The surface covered by this nanobody was a patch of β-strands and adjoining loops, with several aromatic side chains, on an iron-sulfur cluster assembly accessory protein from Fulvivirga sediminis. Nothing was measured in the lab: every structure was computed, and every effect was judged from the predicted interface.

Target sequence: MDGLVPVTLTPKAVEEVKNIMTNKNIPEGYSLRIGIKGAGGCAGFTYMLGFDQKKDNDLEYKQDGIPVLVQKRETMYLLGLEVDFYEGADARGFTFVKTGENVPQ

Starting nanobody: QVQLQESGGGLVQPGGSLRLSCAASGSISSLQIAGWYRQTPGNQRELVATISSGGTTEYADSLKGRFTISRENAENTVYLQMNSLKPEDTAIYYCKYLEKIFLFAYMEYWGQGTQVTVSS

Backbone model:
């Protein structure tokens, strides 16, 4: 098996994360954290993205040179999540989509 | 949970027109960007058009002038008017919505696609 990789970053997302880590005063030793806010389940939650230090309850992996952190207890909510980066006319930011849920292949 | 449904695809002769619609089922509180993409077999999805919440549009260069994206704010519905259709416009057309969840962060939704076939 295979290391668990719950969250995948697209090339555009990777490039923007690298840009942020280089240009926005992210402390040395910090990694990209992907997580949730809320209780989960049917009541719902939102995805969260930030930068943080690794803790004992984290799953850590690298994607295209980006160290990524996910709390182990949150992995079930994040399985199949793809993070992309949108850049267009009046909007710019990270996007979150679950693979296998209304996502063209 | 939001689901997007495209409609308006079908078979049309060259030179014809179609109007695609994309409507959200479920609750979507803040639609920031809507768009249309298309895909032919064996190729990557390509941008057709986008429209922002402020009404700013963007088109693939090769389609500018023939296709028009518009939105109905009250209904969270986005349209693609396709005129002067050509055989090379044959593809599955997908809508995409971006809903703002935080500053610079969006939830991304895709429709299941609608087939457009332009054939003599």
């Amino acid at each position: 098996m295979d290391g668990l990789v719950p969250v995948t970053l697209t090339p555009k997302a990777v490039e923007e994360v690298k840009n942020i880590m280089t240009n926005k005063n992210i402390p040395e030793g910090y990694s990209l954290r992907i997580g949730i806010k809320g209780a989960g389940g049917c009541a719902g939650f939102t995805y969260m993205l930030g930068f943080d230090q690794k803790k004992d309850n984290d799953l850590e992996y690298k994607q295209d040179g980006i160290p990524v952190l996910v709390q182990k207890r949150e992995t079930m909510y994040l399985l199949g999540l793809e993070v992309d980066f949108y850049e267009g006319a009046d909007a710019r930011g990270f996007t979150f989509v679950k693979t296998g849920e209304n996502v063209p292949q | 949970q939001v689901q997007l449904q495209e409609s308006g695809g079908g078979l049309v002769q060259p030179g014809g027109s179609l109007r695609l619609s994309c409507a959200a089922s479920g609750s979507i509180s803040s639609l920031q960007i809507a768009g249309w993409y298309r895909q032919t077999p064996g190729n990557q999805r390509e941008l057709v058009a986008t429209i922002s919440s402020g009404g700013t549009t963007e088109y693939a260069d090769s389609l500018k002038g023939r296709f028009t994206i518009s939105r109905e704010n009250a209904e969270n519905t986005v349209y693609l008017q396709m005129n002067s259709l050509k055989p090379e416009d044959t593809a599955i057309y997908y809508c995409k919505y971006l809903e703002k969840i935080f500053l610079f962060a969006y939830m991304e939704y895709w429709g299941q696609g609608t087939q457009v076939t332009v054939s003599s």

Residues are numbered sequentially along each chain, with no antibody numbering scheme. At the start, the binder's CDR3 lay along a target strand, with F104, Y106 and E108 making backbone hydrogen bonds to the target's F94 and F96. CDR1 rested on the target's Y86 and A91, and CDR2 hydrogen-bonded to its D90. Each mutant was made from, and compared with, the best design up to that point, called the working design.

Together, T56I in CDR2 and E99N and M107E in CDR3 made predicted binding stronger. The binder's T56 had hydrogen-bonded to the target's D90, whereas isoleucine packed against it. Position 99 had no steady target contact before or after. M107 had touched the target's Y47 and F96, and glutamate kept only Y47. Elsewhere, the binder's framework Q39 gained a hydrogen bond to the backbone of the target's Q105, and its F104 settled against the target's R92, while its E108 stopped packing on the target's T95. No single swap could be credited, and all three were carried into the working design.

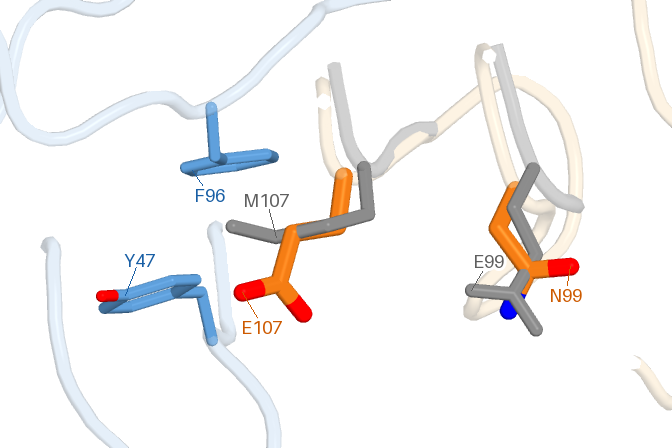
M107E and E99N are shown with the target's Y47 and F96, with old side chains in gray, new ones in orange and target residues in blue. In every panel, a dashed line is a polar contact in that particular model; the description keeps to bonds found in a majority of the models.

Carrying the CDR3 swaps I101W, A105M and E107T, the binder was predicted to be severely impaired relative to the working design. I101 had packed on the target's Y47 and F96, A105 had only grazed its G93, F94 and F96, and E107 had rested on its Y47. The mutant could not be placed on the target with confidence. Two larger side chains may have crowded the strand pairing, but the threonine could also have been responsible.

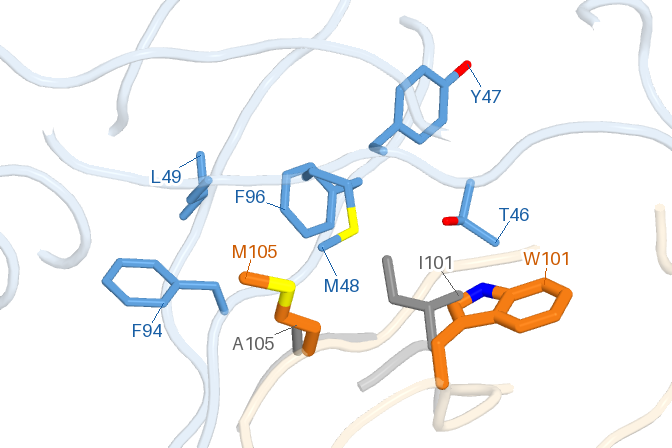
A105M and I101W are shown near the target's Y47, M48, F94 and F96.

In simulations of the complex, the mutant with N99D, Y106F and E108A in CDR3 was predicted to bind less favorably than the working design. Position 99 still made no steady contact, and phenylalanine preserved the tyrosine's packing on the target's G93 and T95 and its backbone bonds. Alanine at 108 kept the backbone bond to the target's F96 but no longer reached V97. The binder's Q39 also lost its hydrogen bond. Either loss may have contributed, though the three swaps could not be separated.

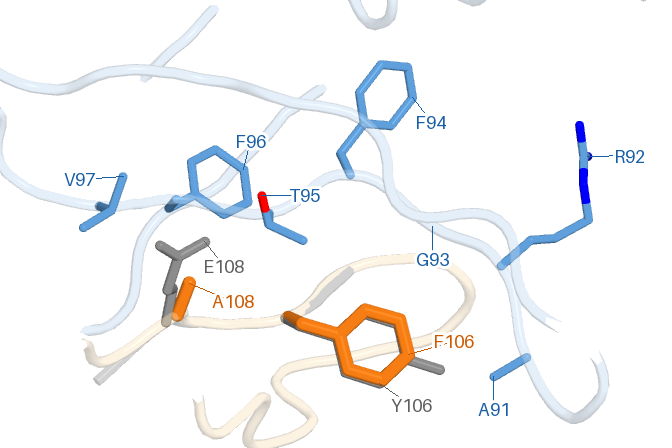
Y106F and E108A are shown along the target strand from A91 to V97.

F104N, in CDR3, made predicted binding weaker. Asparagine retained the backbone bond to the target's F94 but gave up the ring's packing on R92. The binder's Q39 again lost its hydrogen bond, and its E108 came close to the like charge of the target's D84. An aromatic ring can lie against an arginine side chain, and the small amide probably could not replace that contact.

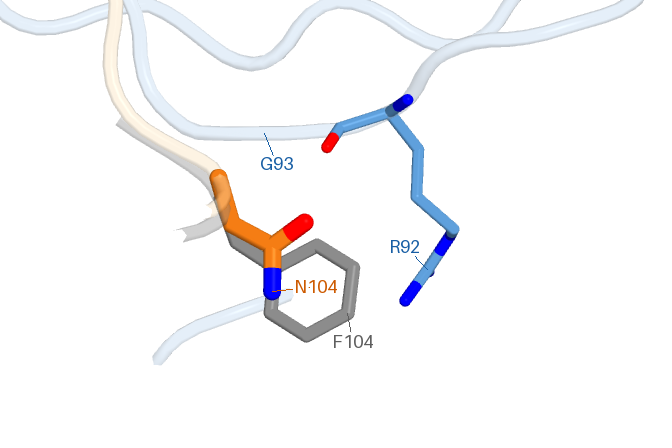
F104N is shown beside the target's R92 and G93.

With I56R in CDR2, the binder was expected to bind less well than the working design. Arginine packed on the target's D90, as isoleucine had, and added a salt bridge to it, so the contacts did not explain the result. One possibility was that the charge pair did not repay the cost of shedding water and ordering a long side chain.

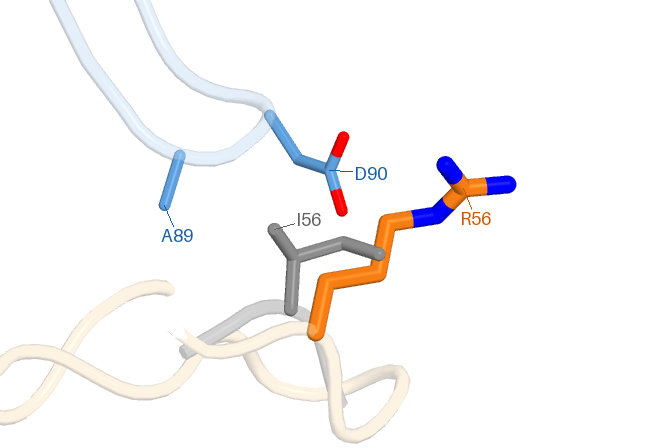
I56R is shown with the target's A89 and D90.

In simulations, the I56L mutant was predicted to bind less favorably than the working design. Leucine kept the contact with the target's D90 and also reached A89. As with arginine, an added contact brought no benefit. This suggested that isoleucine's more rigid, β-branched shape suited this CDR2 position, and both alternatives were dropped.

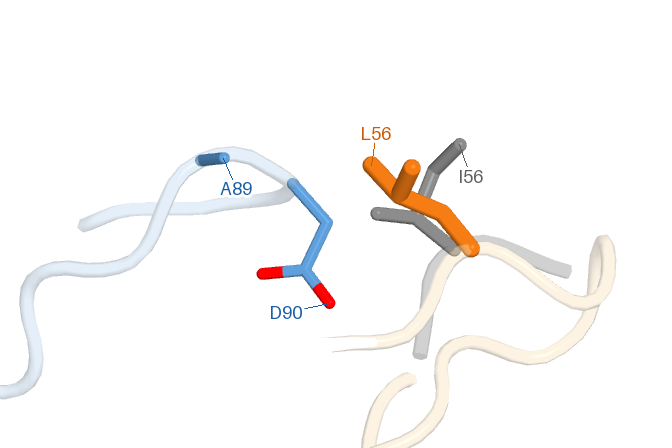
I56L is shown next to the target's A89 and D90.

Y106I made predicted binding much weaker. The tyrosine had sat in the middle of the paired CDR3 strand, packing on the target's G93 and T95 while its backbone bonded to F94 and F96. With isoleucine, no reliable pose emerged. Glycine has no side chain and leaves a surface that a flat ring can cover, which a branched aliphatic residue probably could not do as well.

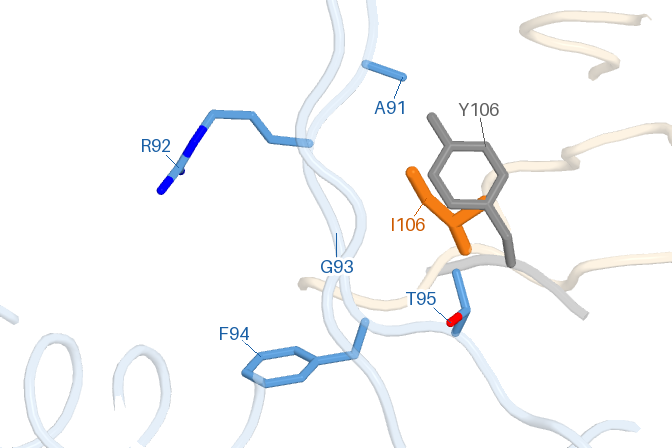
Y106I is shown against the target's A91, R92, G93, F94 and T95.

Carrying I101L, F102Y and F104K in CDR3, the binder was greatly impaired in predicted binding compared with the working design. The original residues had covered the target's Y47 and F96, its M48, and its R92, respectively. The mutant had no dependable placement. Lysine would have brought a positive charge toward R92, a plausible penalty, but the two conservative swaps were not tested alone and could not be cleared.

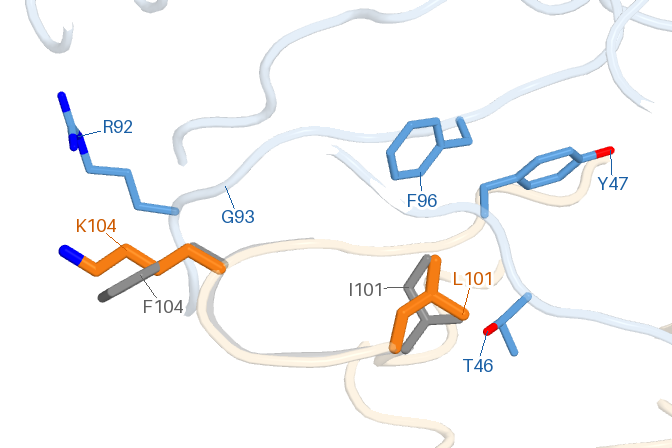
I101L and F104K are shown near the target's Y47, R92, G93 and F96.

In the computed complex, the mutant combining Y106A, E107V and E108F was expected to bind far less favorably than the working design. These consecutive CDR3 residues had supplied backbone bonds to the target's F94 and F96, along with packing on its G93, T95, Y47 and V97. Where the mutant would sit was left uncertain. Removing the ring at 106 fitted the isoleucine result, although either neighboring swap could have added to the loss.

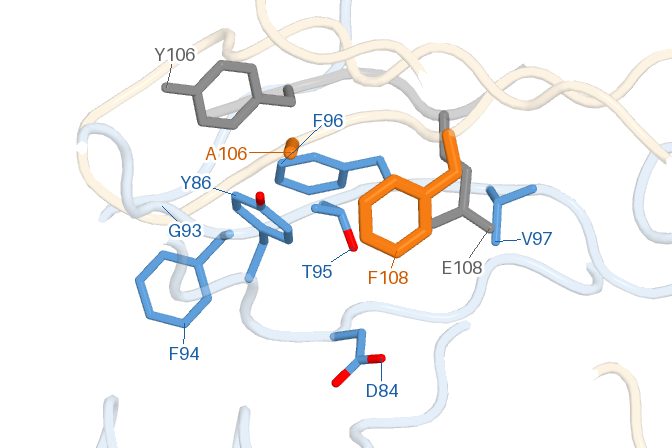
Y106A and E108F, laid onto the earlier design's pose, are shown with the target's D84, Y86 and G93 to V97.

Y106F on its own made predicted binding weaker. Phenylalanine retained the packing on the target's G93 and T95 and the backbone bonds to F94 and F96, and the binder's S52 gained packing on the target's D90. The ring evidently sufficed to hold the pose, but the contacts did not reveal why the hydroxyl mattered. This swap could therefore have accounted for some or all of the decline seen when it accompanied N99D and E108A.

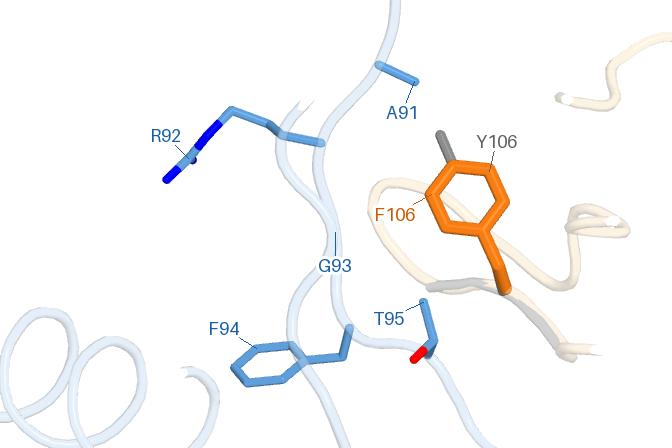
Y106F is shown over the target's G93 and T95, with A91, R92 and F94 nearby.

With I33D in CDR1 and L98I and Y106W in CDR3, the binder was predicted to fall far below the working design. I33 had packed on the target's Y86 and A91, L98 on its Y86 and T95, and Y106 on its G93 and T95. No trustworthy pose was found. The mutant put a charge into a hydrophobic contact, reshaped a second contact and enlarged the central ring, and any of these might have disrupted the fit.

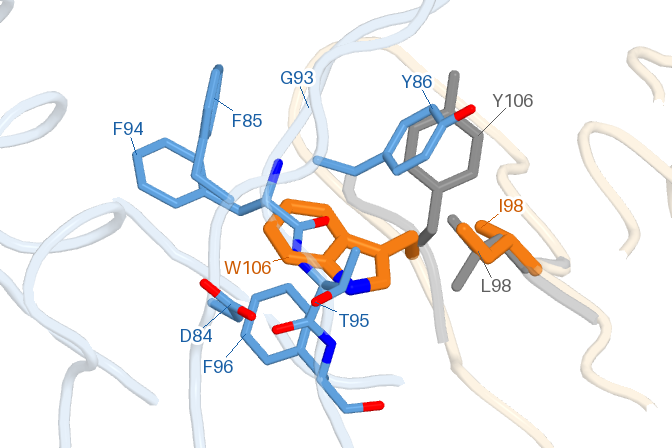
Y106W and L98I, laid onto the earlier design's pose, are shown with the target's D84 to Y86 and G93 to F96.

In the model, the L31F mutant was predicted to bind more favorably than the working design. The CDR1 leucine had made no steady contact, whereas phenylalanine packed on the target's A91, a residue that the binder's I33 also touched. The larger ring probably extended this small nonpolar patch. L31F joined the working design.

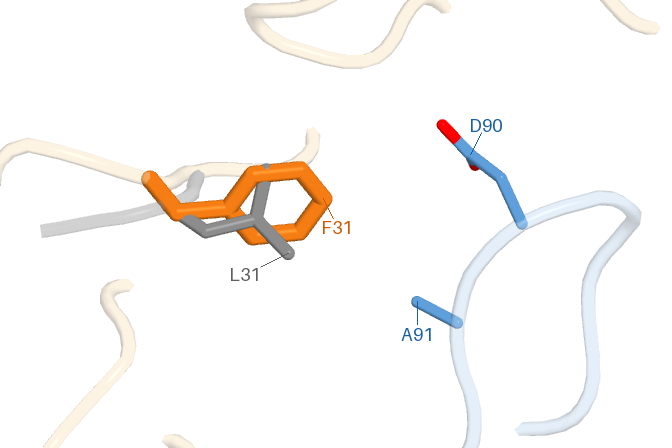
L31F is shown with the target's D90 and A91.

Y106W alone made predicted binding much weaker. In the updated working design, the tyrosine lay on the target's G93 and kept its backbone bonds to F94 and F96. Tryptophan left the binder without a convincing pose, so it might have been enough to explain the earlier result with I33D and L98I. Taken with isoleucine and phenylalanine, this pointed to a site that fitted a single six-membered ring, preferably tyrosine's.

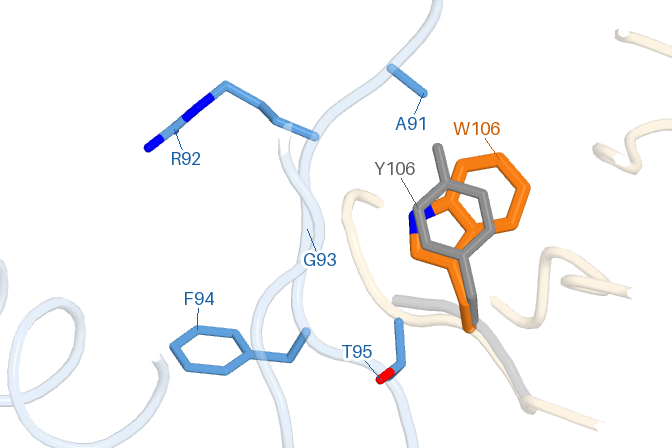
Y106W is shown against the target strand from A91 to T95.

Carrying E108V in CDR3, the binder was impaired in predicted binding relative to the working design. Here the glutamate had hydrogen-bonded to the target's T95 and packed on V97. Valine packed on both and kept the backbone bond to F96, but could not make the side-chain hydrogen bond. Glutamate's reach and polar tip may have suited this spot, though its bond to T95 appeared in only some models.

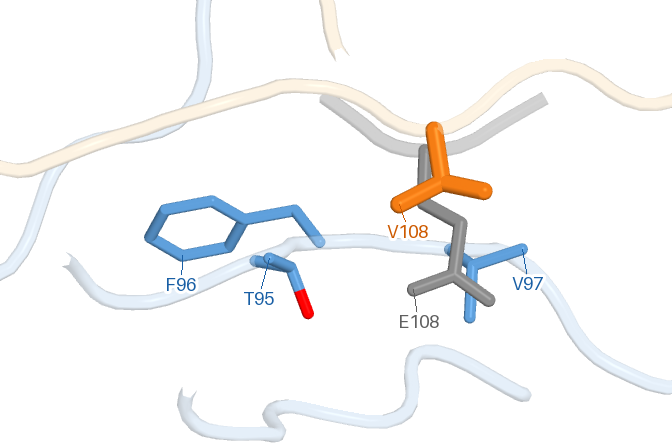
E108V is shown with the target's T95, F96 and V97.

In simulations of the complex, the L103E mutant was expected to bind more favorably than the working design. Neither leucine nor glutamate at this CDR3 position had a steady contact with the target, so the contacts offered no explanation. An indirect effect on the loop's shape or solvation was possible. L103E was carried forward.

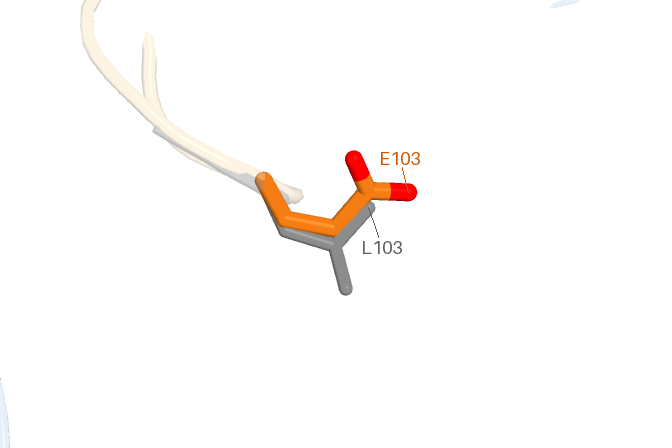
L103E is shown with no target residue close enough to be drawn.

E107F made predicted binding much weaker. The CDR3 glutamate had packed on the target's Y47, and with phenylalanine the binder could not be positioned reliably. Methionine had held a pose here at the start, so charge was not essential for that. The site may instead have needed a flexible, unbranched side chain. That would also fit the mutants containing threonine or valine, although both carried other swaps.

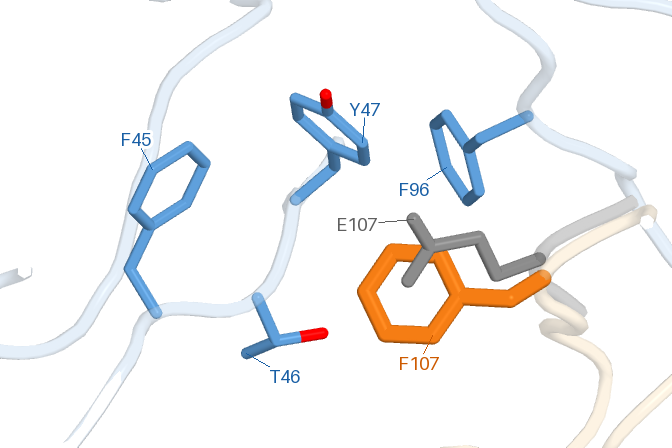
E107F is shown near the target's F45, T46, Y47 and F96.

The best design overall carried L31F, T56I, E99N, L103E and M107E. It was predicted to bind far better than the starting nanobody, with a confidently modelled interface.

Final nanobody: QVQLQESGGGLVQPGGSLRLSCAASGSISSFQIAGWYRQTPGNQRELVATISSGGITEYADSLKGRFTISRENAENTVYLQMNSLKPEDTAIYYCKYLNKIFEFAYEEYWGQGTQVTVSS

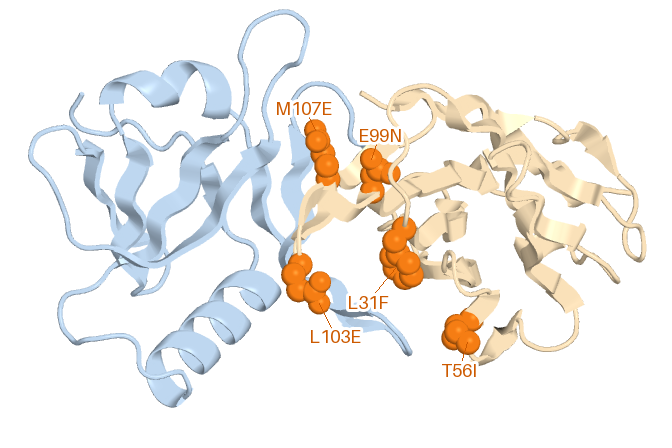
The whole final complex is shown with the target in pale blue, the binder in pale orange and the side chains that differ from the start as orange spheres.

For this target, the predictions favored a CDR3 strand paired through binder positions 104, 106 and 108 with the backbone of the target's F94 and F96. Along it they preferred phenylalanine at 104 against the target's R92, tyrosine at 106 over its G93, a flexible side chain such as glutamate at 107 on its Y47, and glutamate at 108 by its V97. Around the strand, they favored phenylalanine at 31 on the target's A91, isoleucine at 56 on its D90, and glutamate at 103, away from the target.

The binder's hydrophobic I33, L98, I101 and F102 covered the target's Y86, A91, T95, Y47, F96 and M48, though none was tested alone. In the final model, the binder's E58 also met the target's G88 and A89, and its framework Q39, R45, Y94 and W110 held the target's tail from V103 to Q105. The predictions argued most strongly against isoleucine or tryptophan at 106 and phenylalanine at 107. They also disfavored phenylalanine at 106, asparagine at 104, valine at 108, and arginine or leucine at 56, even where the swap added a contact.